The target is acylphosphatase, a small enzyme that hydrolyzes acyl phosphates. The site spans two helices and a neighboring stretch of strand, and the binder is a nanobody.

Target sequence: MKIRAIVTIKGLVQGVAFRHHTVQQAQRLGVSGWVKNLAGGDVQGCFEGEEEAVDALVAWCHHGPSRARVDRVILEREHYRGEFDDFDVRY

Starting nanobody: QWQLVESGGGLVQAGGSLRLSCTASGFSYRILGIGWYRQTAGNEREWVALILGKFGIMYADSVKGRFTISRDNAKNTVYLQMNSLKPEDTAVYYCTAVGFYKGRTTAETYWGQGTPVTVSS

Folding the sequences together gives this model.
């Protein structure tokens, strides 16, 4: 089953290669979508793919790269749209 | 009520090995990932090793090649094999799980009580 997830990642999550590592994990997991920095210091992402793969990427976001400190992940599940072919950093 | 119960901590000489275990019980939430954090004195908790469902395992750079995480799904148990231990590995080690009730929009992180590991020279 394919799903869509919007995540907001809070903590010390910018300037620690969070977006770079998220792209790597998404590619490894076969997840499409995007990740970006928000002006307030959060990282936001939109993940689409097989439910198990998206869930794994969300679980990774709770941990992040080793230099990050993730305080909270806010997850909103949405209906799958098939909007993306790849996984990119957005600005 | 959910529980994460760690065991296997203790005192070990540098170069030695320990195997930590974590058994999960009472979960009504779907588990998305499970792993180990550690907290050294005066520092924040940091992740050490993570299992992300069937899609793989990650290690912190500081433990790659020395630590191995594994899971026994039938027993709801996760293991951390720690080899070639260094004094810098001295910490309280916490089992963690990330999950949410199916259909919920909020994921939560669950923590064990922690098991102390001391690596002496």
């Amino acid at each position: 089953m394919k799903i869509r997830a919007i995540v907001t990642i809070k903590g010390l999550v910018q300037g620690v290669a969070f977006r770079h590592h998220t792209v790597q994990q998404a590619q490894r997991l076969g997840v499409s979508g995007w990740v970006k920095n928000l002006a307030g210091g959060d990282v936001q992402g939109c993940f689409e793919g097989e439910e198990e793969a998206v869930d794994a990427l969300v679980a990774w976001c709770h941990h992040g790269p080793s230099r990050a400190r993730v305080d909270r992940v806010i997850l909103e599940r949405e209906h799958y749209r098939g909007e993306f072919d790849d996984f990119d950093v957005r600005y | 009520q959910w529980q994460l119960v760690e065991s296997g901590g203790g005192l070990v000489q540098a170069g030695g090995s320990l195997r930590l275990s974590c058994t999960a019980s009472g979960f009504s939430y779907r588990i998305l990932g499970i792993g180990w954090y550690r907290q050294t004195a005066g520092n924040e908790r940091e992740w050490v090793a993570l299992i992300l469902g069937k899609f793989g395992i990650m290690y912190a750079d500081s433990v790659k090649g020395r630590f191995t995480i594994s899971r026994d799904n039938a027993k709801n148990t996760v293991y951390l094999q720690m080899n070639s231990l260094k004094p810098e590995d001295t910490a309280v080690y916490y089992c963690t799980a990330v999950g949410f009730y199916k259909g919920r929009t909020t994921a939560e992180t669950y923590w064990g009580q922690g098991t102390p590991v001391t690596v002496s020279s």

Residues are numbered sequentially along each chain, not by an antibody scheme. Every structure and effect described here is computed, not measured. Each candidate makes one or more swaps in the parent, the best nanobody so far.

Would a Phe55→Tyr candidate bind better or worse than the starting design? Neither: predicted binding is about the same. The swap adds a hydroxyl to a ring in CDR2, but neither version settles reliably on the target, so there are no contacts to compare. Phe55 stays.

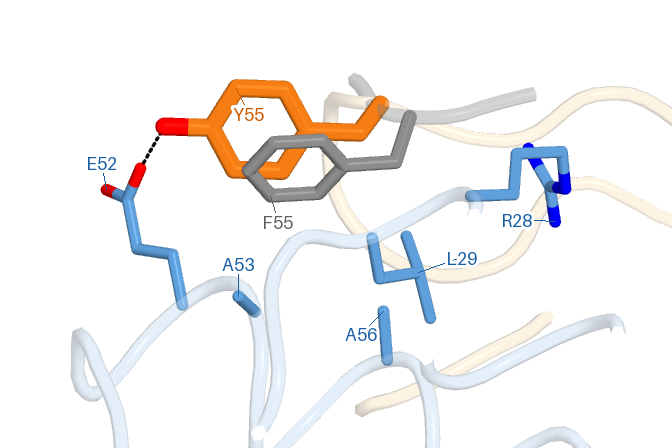
Phe55→Tyr near target Leu29, Glu52 and Ala56, with the old side chain gray, the new one orange and target residues blue. In every panel, a dashed line is a polar contact in that particular model; the discussion ignores those that don't recur across predictions.

If the parent acquires Thr109→Met, which way does binding move? Upward, by prediction. The nanobody now takes a well-defined position, with Met109 in CDR3 resting against target His63. The longer, flexible side chain may supply a foothold that threonine cannot. This becomes the parent.

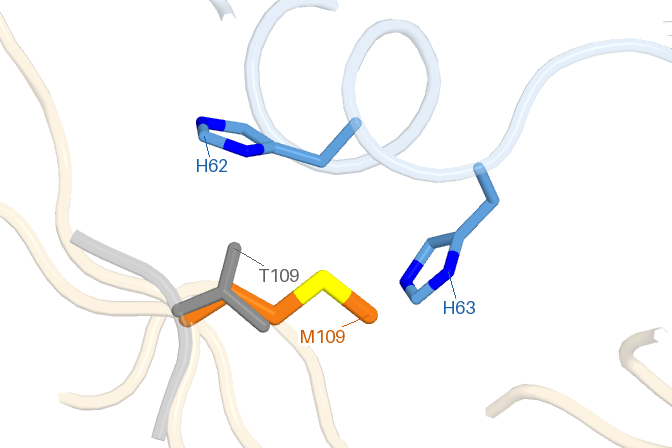
Thr109→Met beside target His62 and His63.

What does Met58→Leu do to binding? Nothing notable is predicted. Methionine at this CDR2 position lies against target Gln25 and Trp60, while the shorter, branched leucine only grazes them. That looser fit seems to cost little, and the parent keeps Met58.

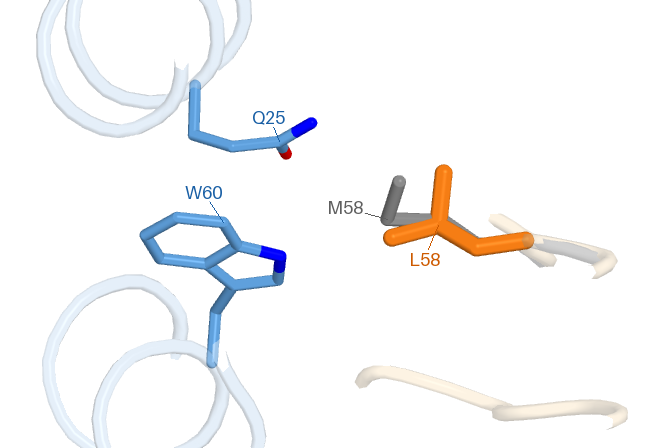
Met58→Leu beside target Gln25 and Trp60.

Do Gly53→Ala, Thr105→Gly and Thr106→Glu together improve binding? Yes, an improvement is predicted. The new residues make only light contact, Ala53 with target Ala56 and the other two with target Leu75, and position 105 loses its backbone hydrogen bond to that leucine. Elsewhere, binder Leu32, Glu44 and Trp47 gain packing while Phe55 and Met58 lose some. The benefit may come from this overall reseating, and all three swaps carry forward.

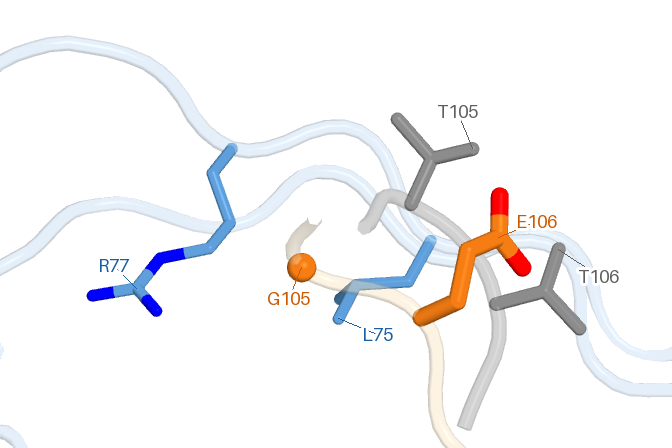
Thr105→Gly and Thr106→Glu near target Leu75 and Arg77, with the old binder laid onto the new pose.

Is binding diminished or enhanced by Leu32→Gly, Gly105→Ala and Glu108→Thr? The prediction is diminished binding. Leu32 in CDR1 sits against target Asp55 and Ala59, which glycine hardly reaches. Ala105 still brushes target Leu75, and Thr108 loses a faint contact with target His62. Removing leucine's bulk is a plausible cause, though it is not tested alone. The parent stands.

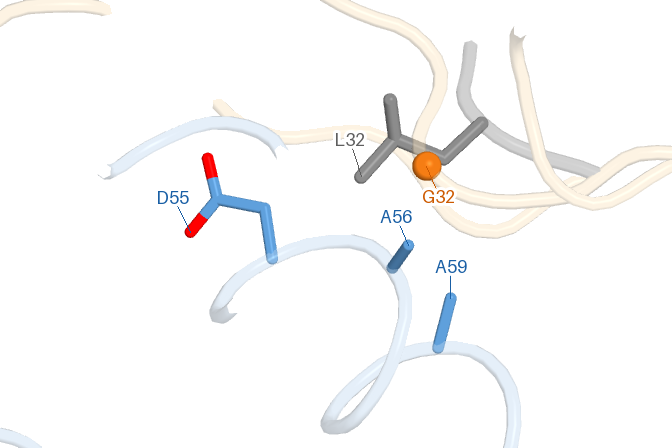
Leu32→Gly beside target Asp55, Ala56 and Ala59.

Is the Lys54→Asn candidate predicted to be the better binder? No, it is predicted to be far worse. Lys54 lies against target Leu29 and Ala56, and with asparagine the nanobody can no longer be placed reliably. This parent may depend on lysine's long hydrocarbon stem for packing, and it keeps Lys54.

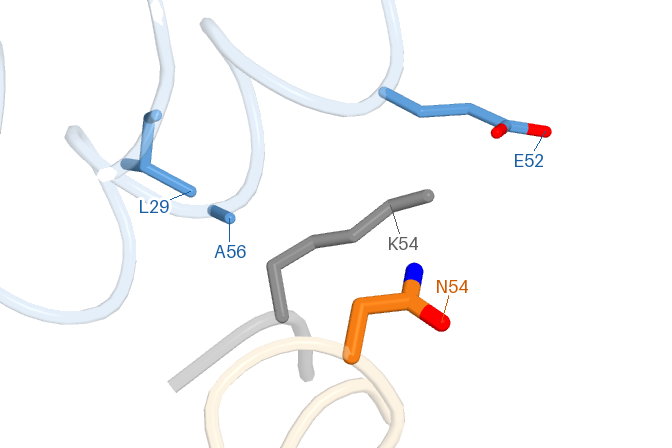
Lys54→Asn near target Leu29, Glu52 and Ala56, with the candidate laid onto the parent's pose.

Does the Gly56→Leu candidate bind better or worse than the parent? Neither, as computed binding is about level. Leucine reaches target Leu29, where glycine has no lasting contact, but binder Leu32, Glu44 and Trp47 lose packing and Arg30 approaches the like-charged target Arg77. Gains and losses may cancel, and the parent is unchanged.

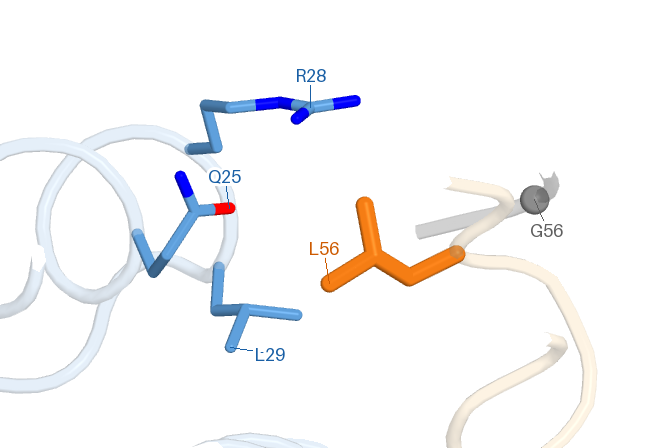
Gly56→Leu beside target Gln25, Arg28 and Leu29.

Where does binding go if Gly56→Leu comes with Phe100→Asp? Up, according to the prediction. Phe100 in CDR3 leans on target Asp55 and Val58, whereas Asp100 forms a salt bridge with target Arg77. Leu56 meets target Arg28 and Leu29, and binder Arg30 gains a salt bridge to target Glu51. Since Leu56 alone makes little difference, the aspartate seems to tip the balance, perhaps with the leucine's help. Both are kept.

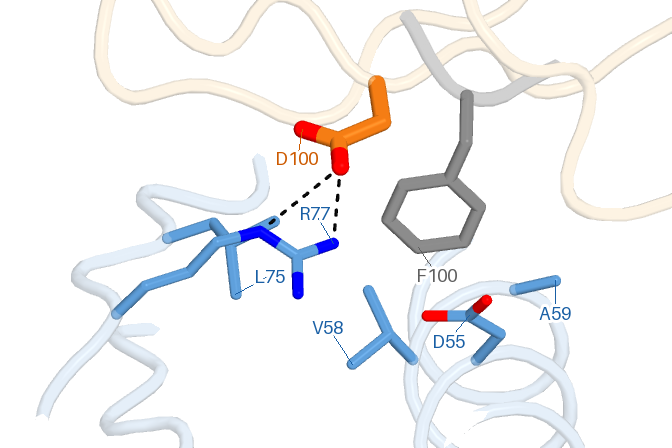
Phe100→Asp among target Asp55, Val58, Leu75 and Arg77.

What do Arg30→Tyr, Asp100→Tyr and Glu106→Ile do to binding? They weaken it in the prediction. Each removes charge pairing: Arg30 with target Glu51 and Asp55, Asp100 with target Arg77, and Glu106 with target Arg72. Tyr100 does settle against target Leu75 and Arg77, but that apparently cannot repay the lost salt bridges. None is kept.

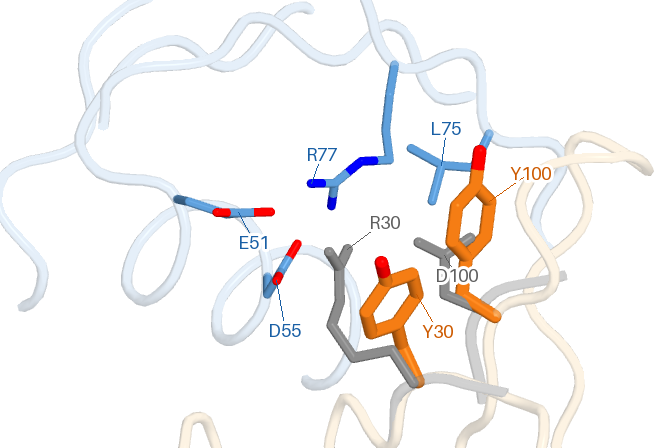
Arg30→Tyr and Asp100→Tyr near target Glu51, Asp55, Leu75 and Arg77.

Is Arg30→Phe on its own an improvement? No, it is a predicted regression. Phenylalanine finds no stable partner, and the salt bridges to target Glu51 and Asp55 disappear. A positive charge here seems worth having even with target Arg77 nearby, so Arg30 stays.

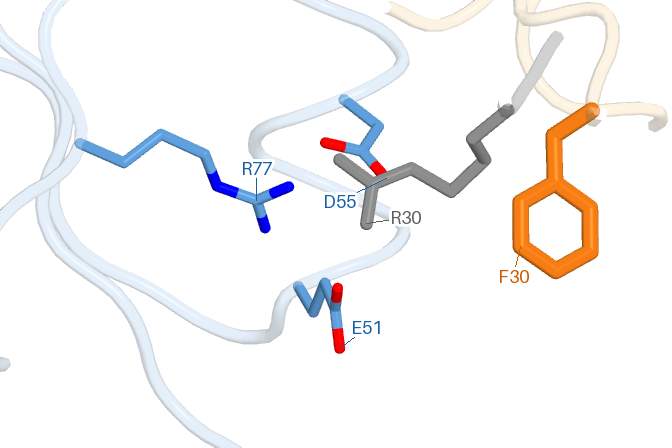
Arg30→Phe near target Glu51, Asp55 and Arg77.

Do Met58→Ser and Met109→Gln enhance binding or diminish it? They are expected to diminish it. Ser58 trades packing against target Trp60 for a hydrogen bond to target Arg28, while Gln109 keeps target His62 but lets go of His63. Binder Asp100 also loses its salt bridge. Polar side chains may cover these rings less well than methionine, and the parent retains both methionines.

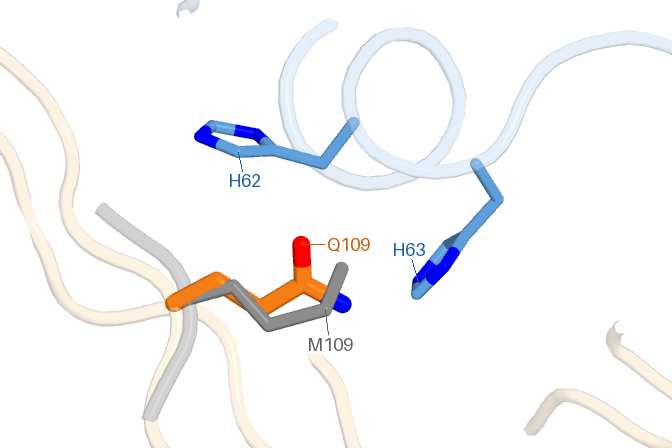
Met109→Gln beside target His62 and His63.

On the current parent, is Lys54→Asn predicted to give the better binder? Yes, this time it is. Lys54 now forms a salt bridge with target Glu52, and asparagine gives that up without a steady contact of its own. However, binder Ala53, Phe55 and Tyr101 gain packing against target Asp55, Ala56 and Val58, respectively. Perhaps lysine is dispensable now that binder Leu56 covers target Leu29. Asn54 carries forward.

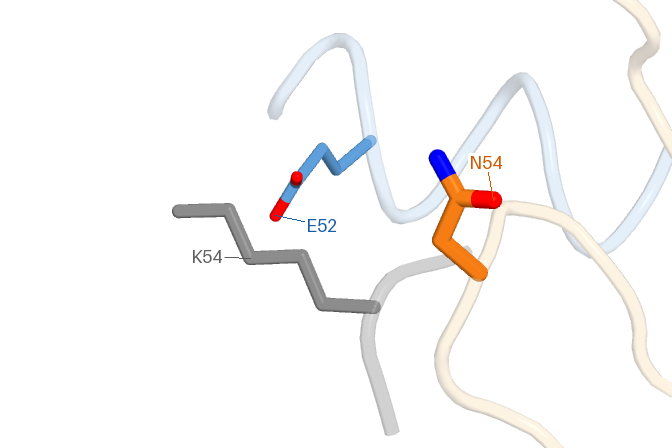
Lys54→Asn beside target Glu52.

Would Phe55→Arg with Glu106→Leu bind better or worse than the parent? Worse: predicted binding drops. Arg55 gains a salt bridge to target Glu52 but loses phenylalanine's contact with target Ala56. Leu106 exchanges a salt bridge with target Arg72 for packing against target Ile74, and binder Tyr101 loses contacts too. Either swap could be responsible, and neither is kept.

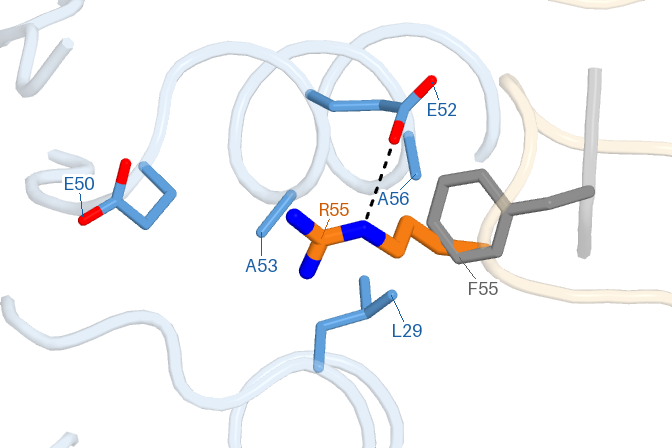
Phe55→Arg near target Leu29, Glu52 and Ala56.

If the parent takes on Met58→Lys and Met109→Ile, which way does binding move? Downward, the prediction says. Lys58 preserves packing against target Gln25 and Trp60 and adds a hydrogen bond to Gln25, but brings its positive charge close to target Arg28. Ile109 loses a light touch on target His63. Repulsion, shorter reach or both may explain the drop. The parent stands.

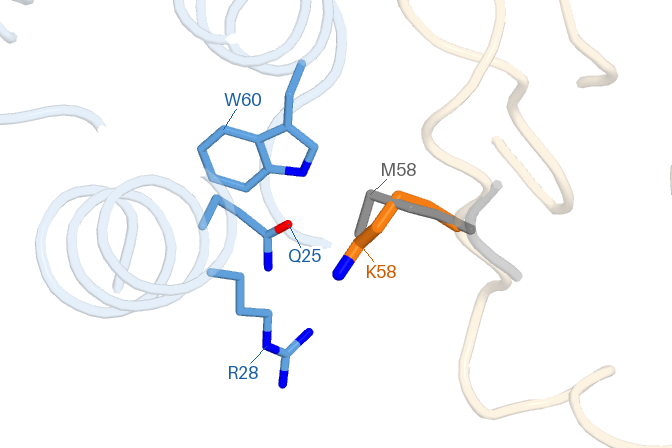
Met58→Lys beside target Gln25, Arg28 and Trp60.

What effect do Leu56→Glu and Gly103→Ala have? They weaken modelled binding. Glu56 forms a salt bridge with target Arg28 in place of leucine's packing against Arg28 and Leu29, and Ala103 loses glancing contacts with target Leu75 and Arg77. Binder Ala53 also loses packing. A new charge pair may be a poor trade for nonpolar contact here, and both swaps are dropped.

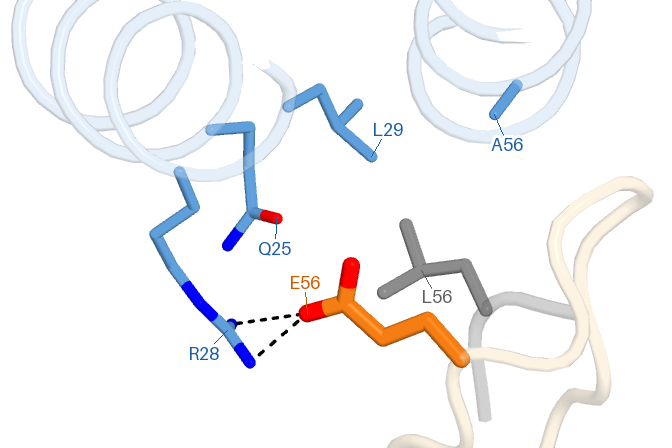
Leu56→Glu beside target Arg28 and Leu29.

Does Leu52→Tyr improve binding? No, it brings a large predicted regression. Leu52 in CDR2 nestles against target Ala59 and Trp60. Tyrosine keeps the alanine, reaches target Ala56 and hydrogen bonds to target His63, but leaves the tryptophan, while binder Ala53 and Phe55 lose packing. The bigger ring probably disturbs how the loop sits on the helix. Leu52 stays.

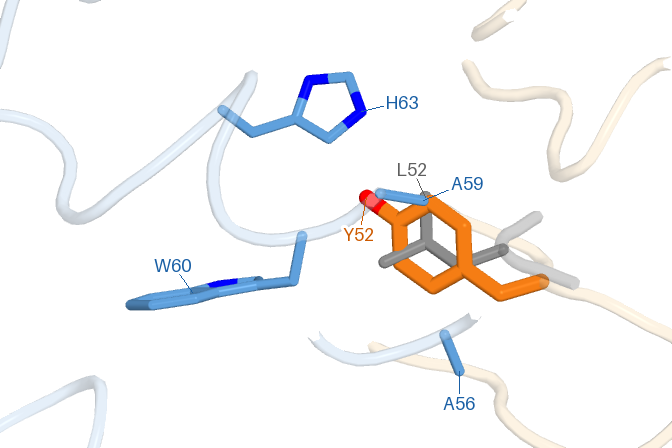
Leu52→Tyr among target Ala56, Ala59, Trp60 and His63.

Is binding diminished or enhanced with Leu56→Asp, Arg104→Lys and Glu106→Met? It is predicted to be greatly diminished. In the parent, Leu56 contacts target Arg28 and Leu29, Arg104 rests on target Glu76, and Glu106 pairs with target Arg72. The candidate has no dependable placement, so its contacts cannot show which loss matters most. It is set aside.

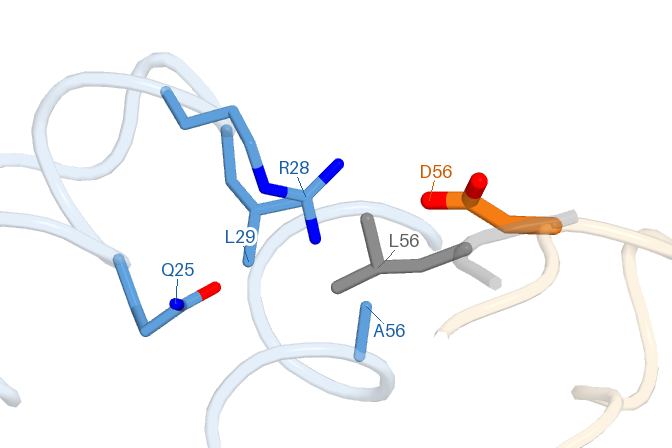
Leu56→Asp near target Arg28 and Leu29.

Is a candidate with Arg30→Lys and Phe55→Val predicted to bind better? Yes, it is. Arg30 in this parent pairs only with target Asp55, whereas Lys30 also reaches Glu51, despite nearing target Arg77. The smaller Val55 keeps target Glu52 but releases Leu29 and Ala56. Binder Ala107 gains backbone hydrogen bonds to target His62 and Val73 as binder Tyr101 disengages. Better charge pairing and backbone fit may both contribute, and both swaps are kept.

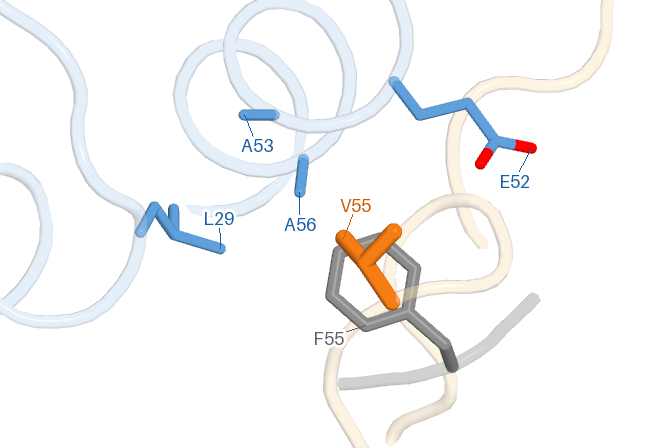
Phe55→Val near target Leu29, Glu52 and Ala56.

Would a candidate with Gly99→Ala, Tyr101→Asp and Lys102→Pro bind better or worse than the parent? Better: predicted binding improves. None of these CDR3 positions holds a steady target contact before or after, and binder Glu106 loses some packing against target Arg72, so the contacts do not explain the gain. Alanine and proline restrict backbone motion and might help shape the loop. All three carry forward.

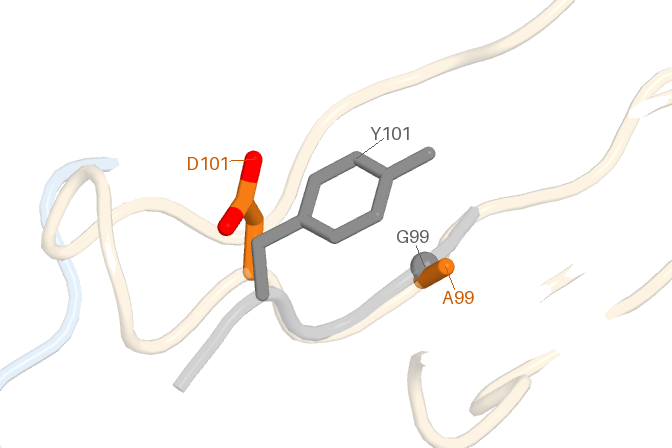
Gly99→Ala and Tyr101→Asp, with no target residue close enough to be drawn.

That candidate is the best overall, and is predicted to bind far better than the start.

Final nanobody: QWQLVESGGGLVQAGGSLRLSCTASGFSYKILGIGWYRQTAGNEREWVALILANVLIMYADSVKGRFTISRDNAKNTVYLQMNSLKPEDTAVYYCTAVADDPGRGEAEMYWGQGTPVTVSS

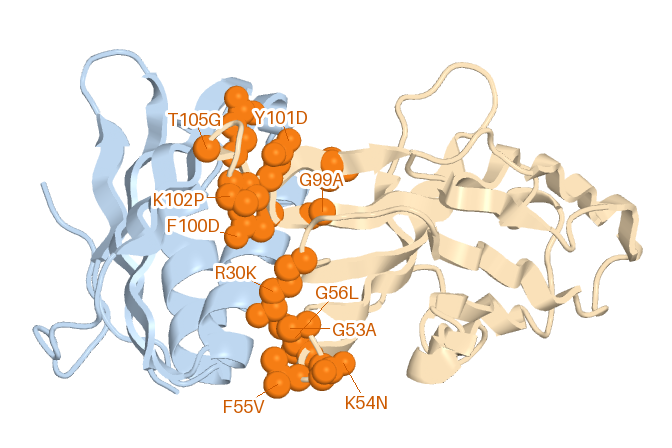
The whole final complex, with the target pale blue, the binder pale orange and side chains that differ from the start as orange spheres.

For this target, the predictions favor a nonpolar center flanked by matching charges. Over the helices, they favor aliphatic side chains and methionine: binder Leu32 on target Asp55 and Val58, Leu52 and Met58 on target Trp60, Ala53 on target Ala56, and Leu56 on target Leu29. Binder Tyr37, Leu50, Val98 and Met109 gather around target His62 and His63, with the tyrosine hydrogen bonding to His63.

Around that center, they favor a positive side chain at binder position 30 for target Glu51 and Asp55, and acidic ones at 44, 100 and 106 for target Arg69, Arg77 and Arg72, respectively. Binder Gly105 and Ala107 fasten CDR3 to the strand through backbone hydrogen bonds with target Leu75 and Val73.

The clearest things to avoid are an aromatic ring at binder position 30 and tyrosine at 52. Candidates with polar residues at 58, acids at 56, glycine at 32 or nonpolar residues at 106 also fare worse in the predictions, though always alongside other swaps. A new salt bridge or hydrogen bond is no guarantee of a gain when packing is lost, and, as Lys54→Asn shows, a swap's predicted value can reverse once its neighbors change.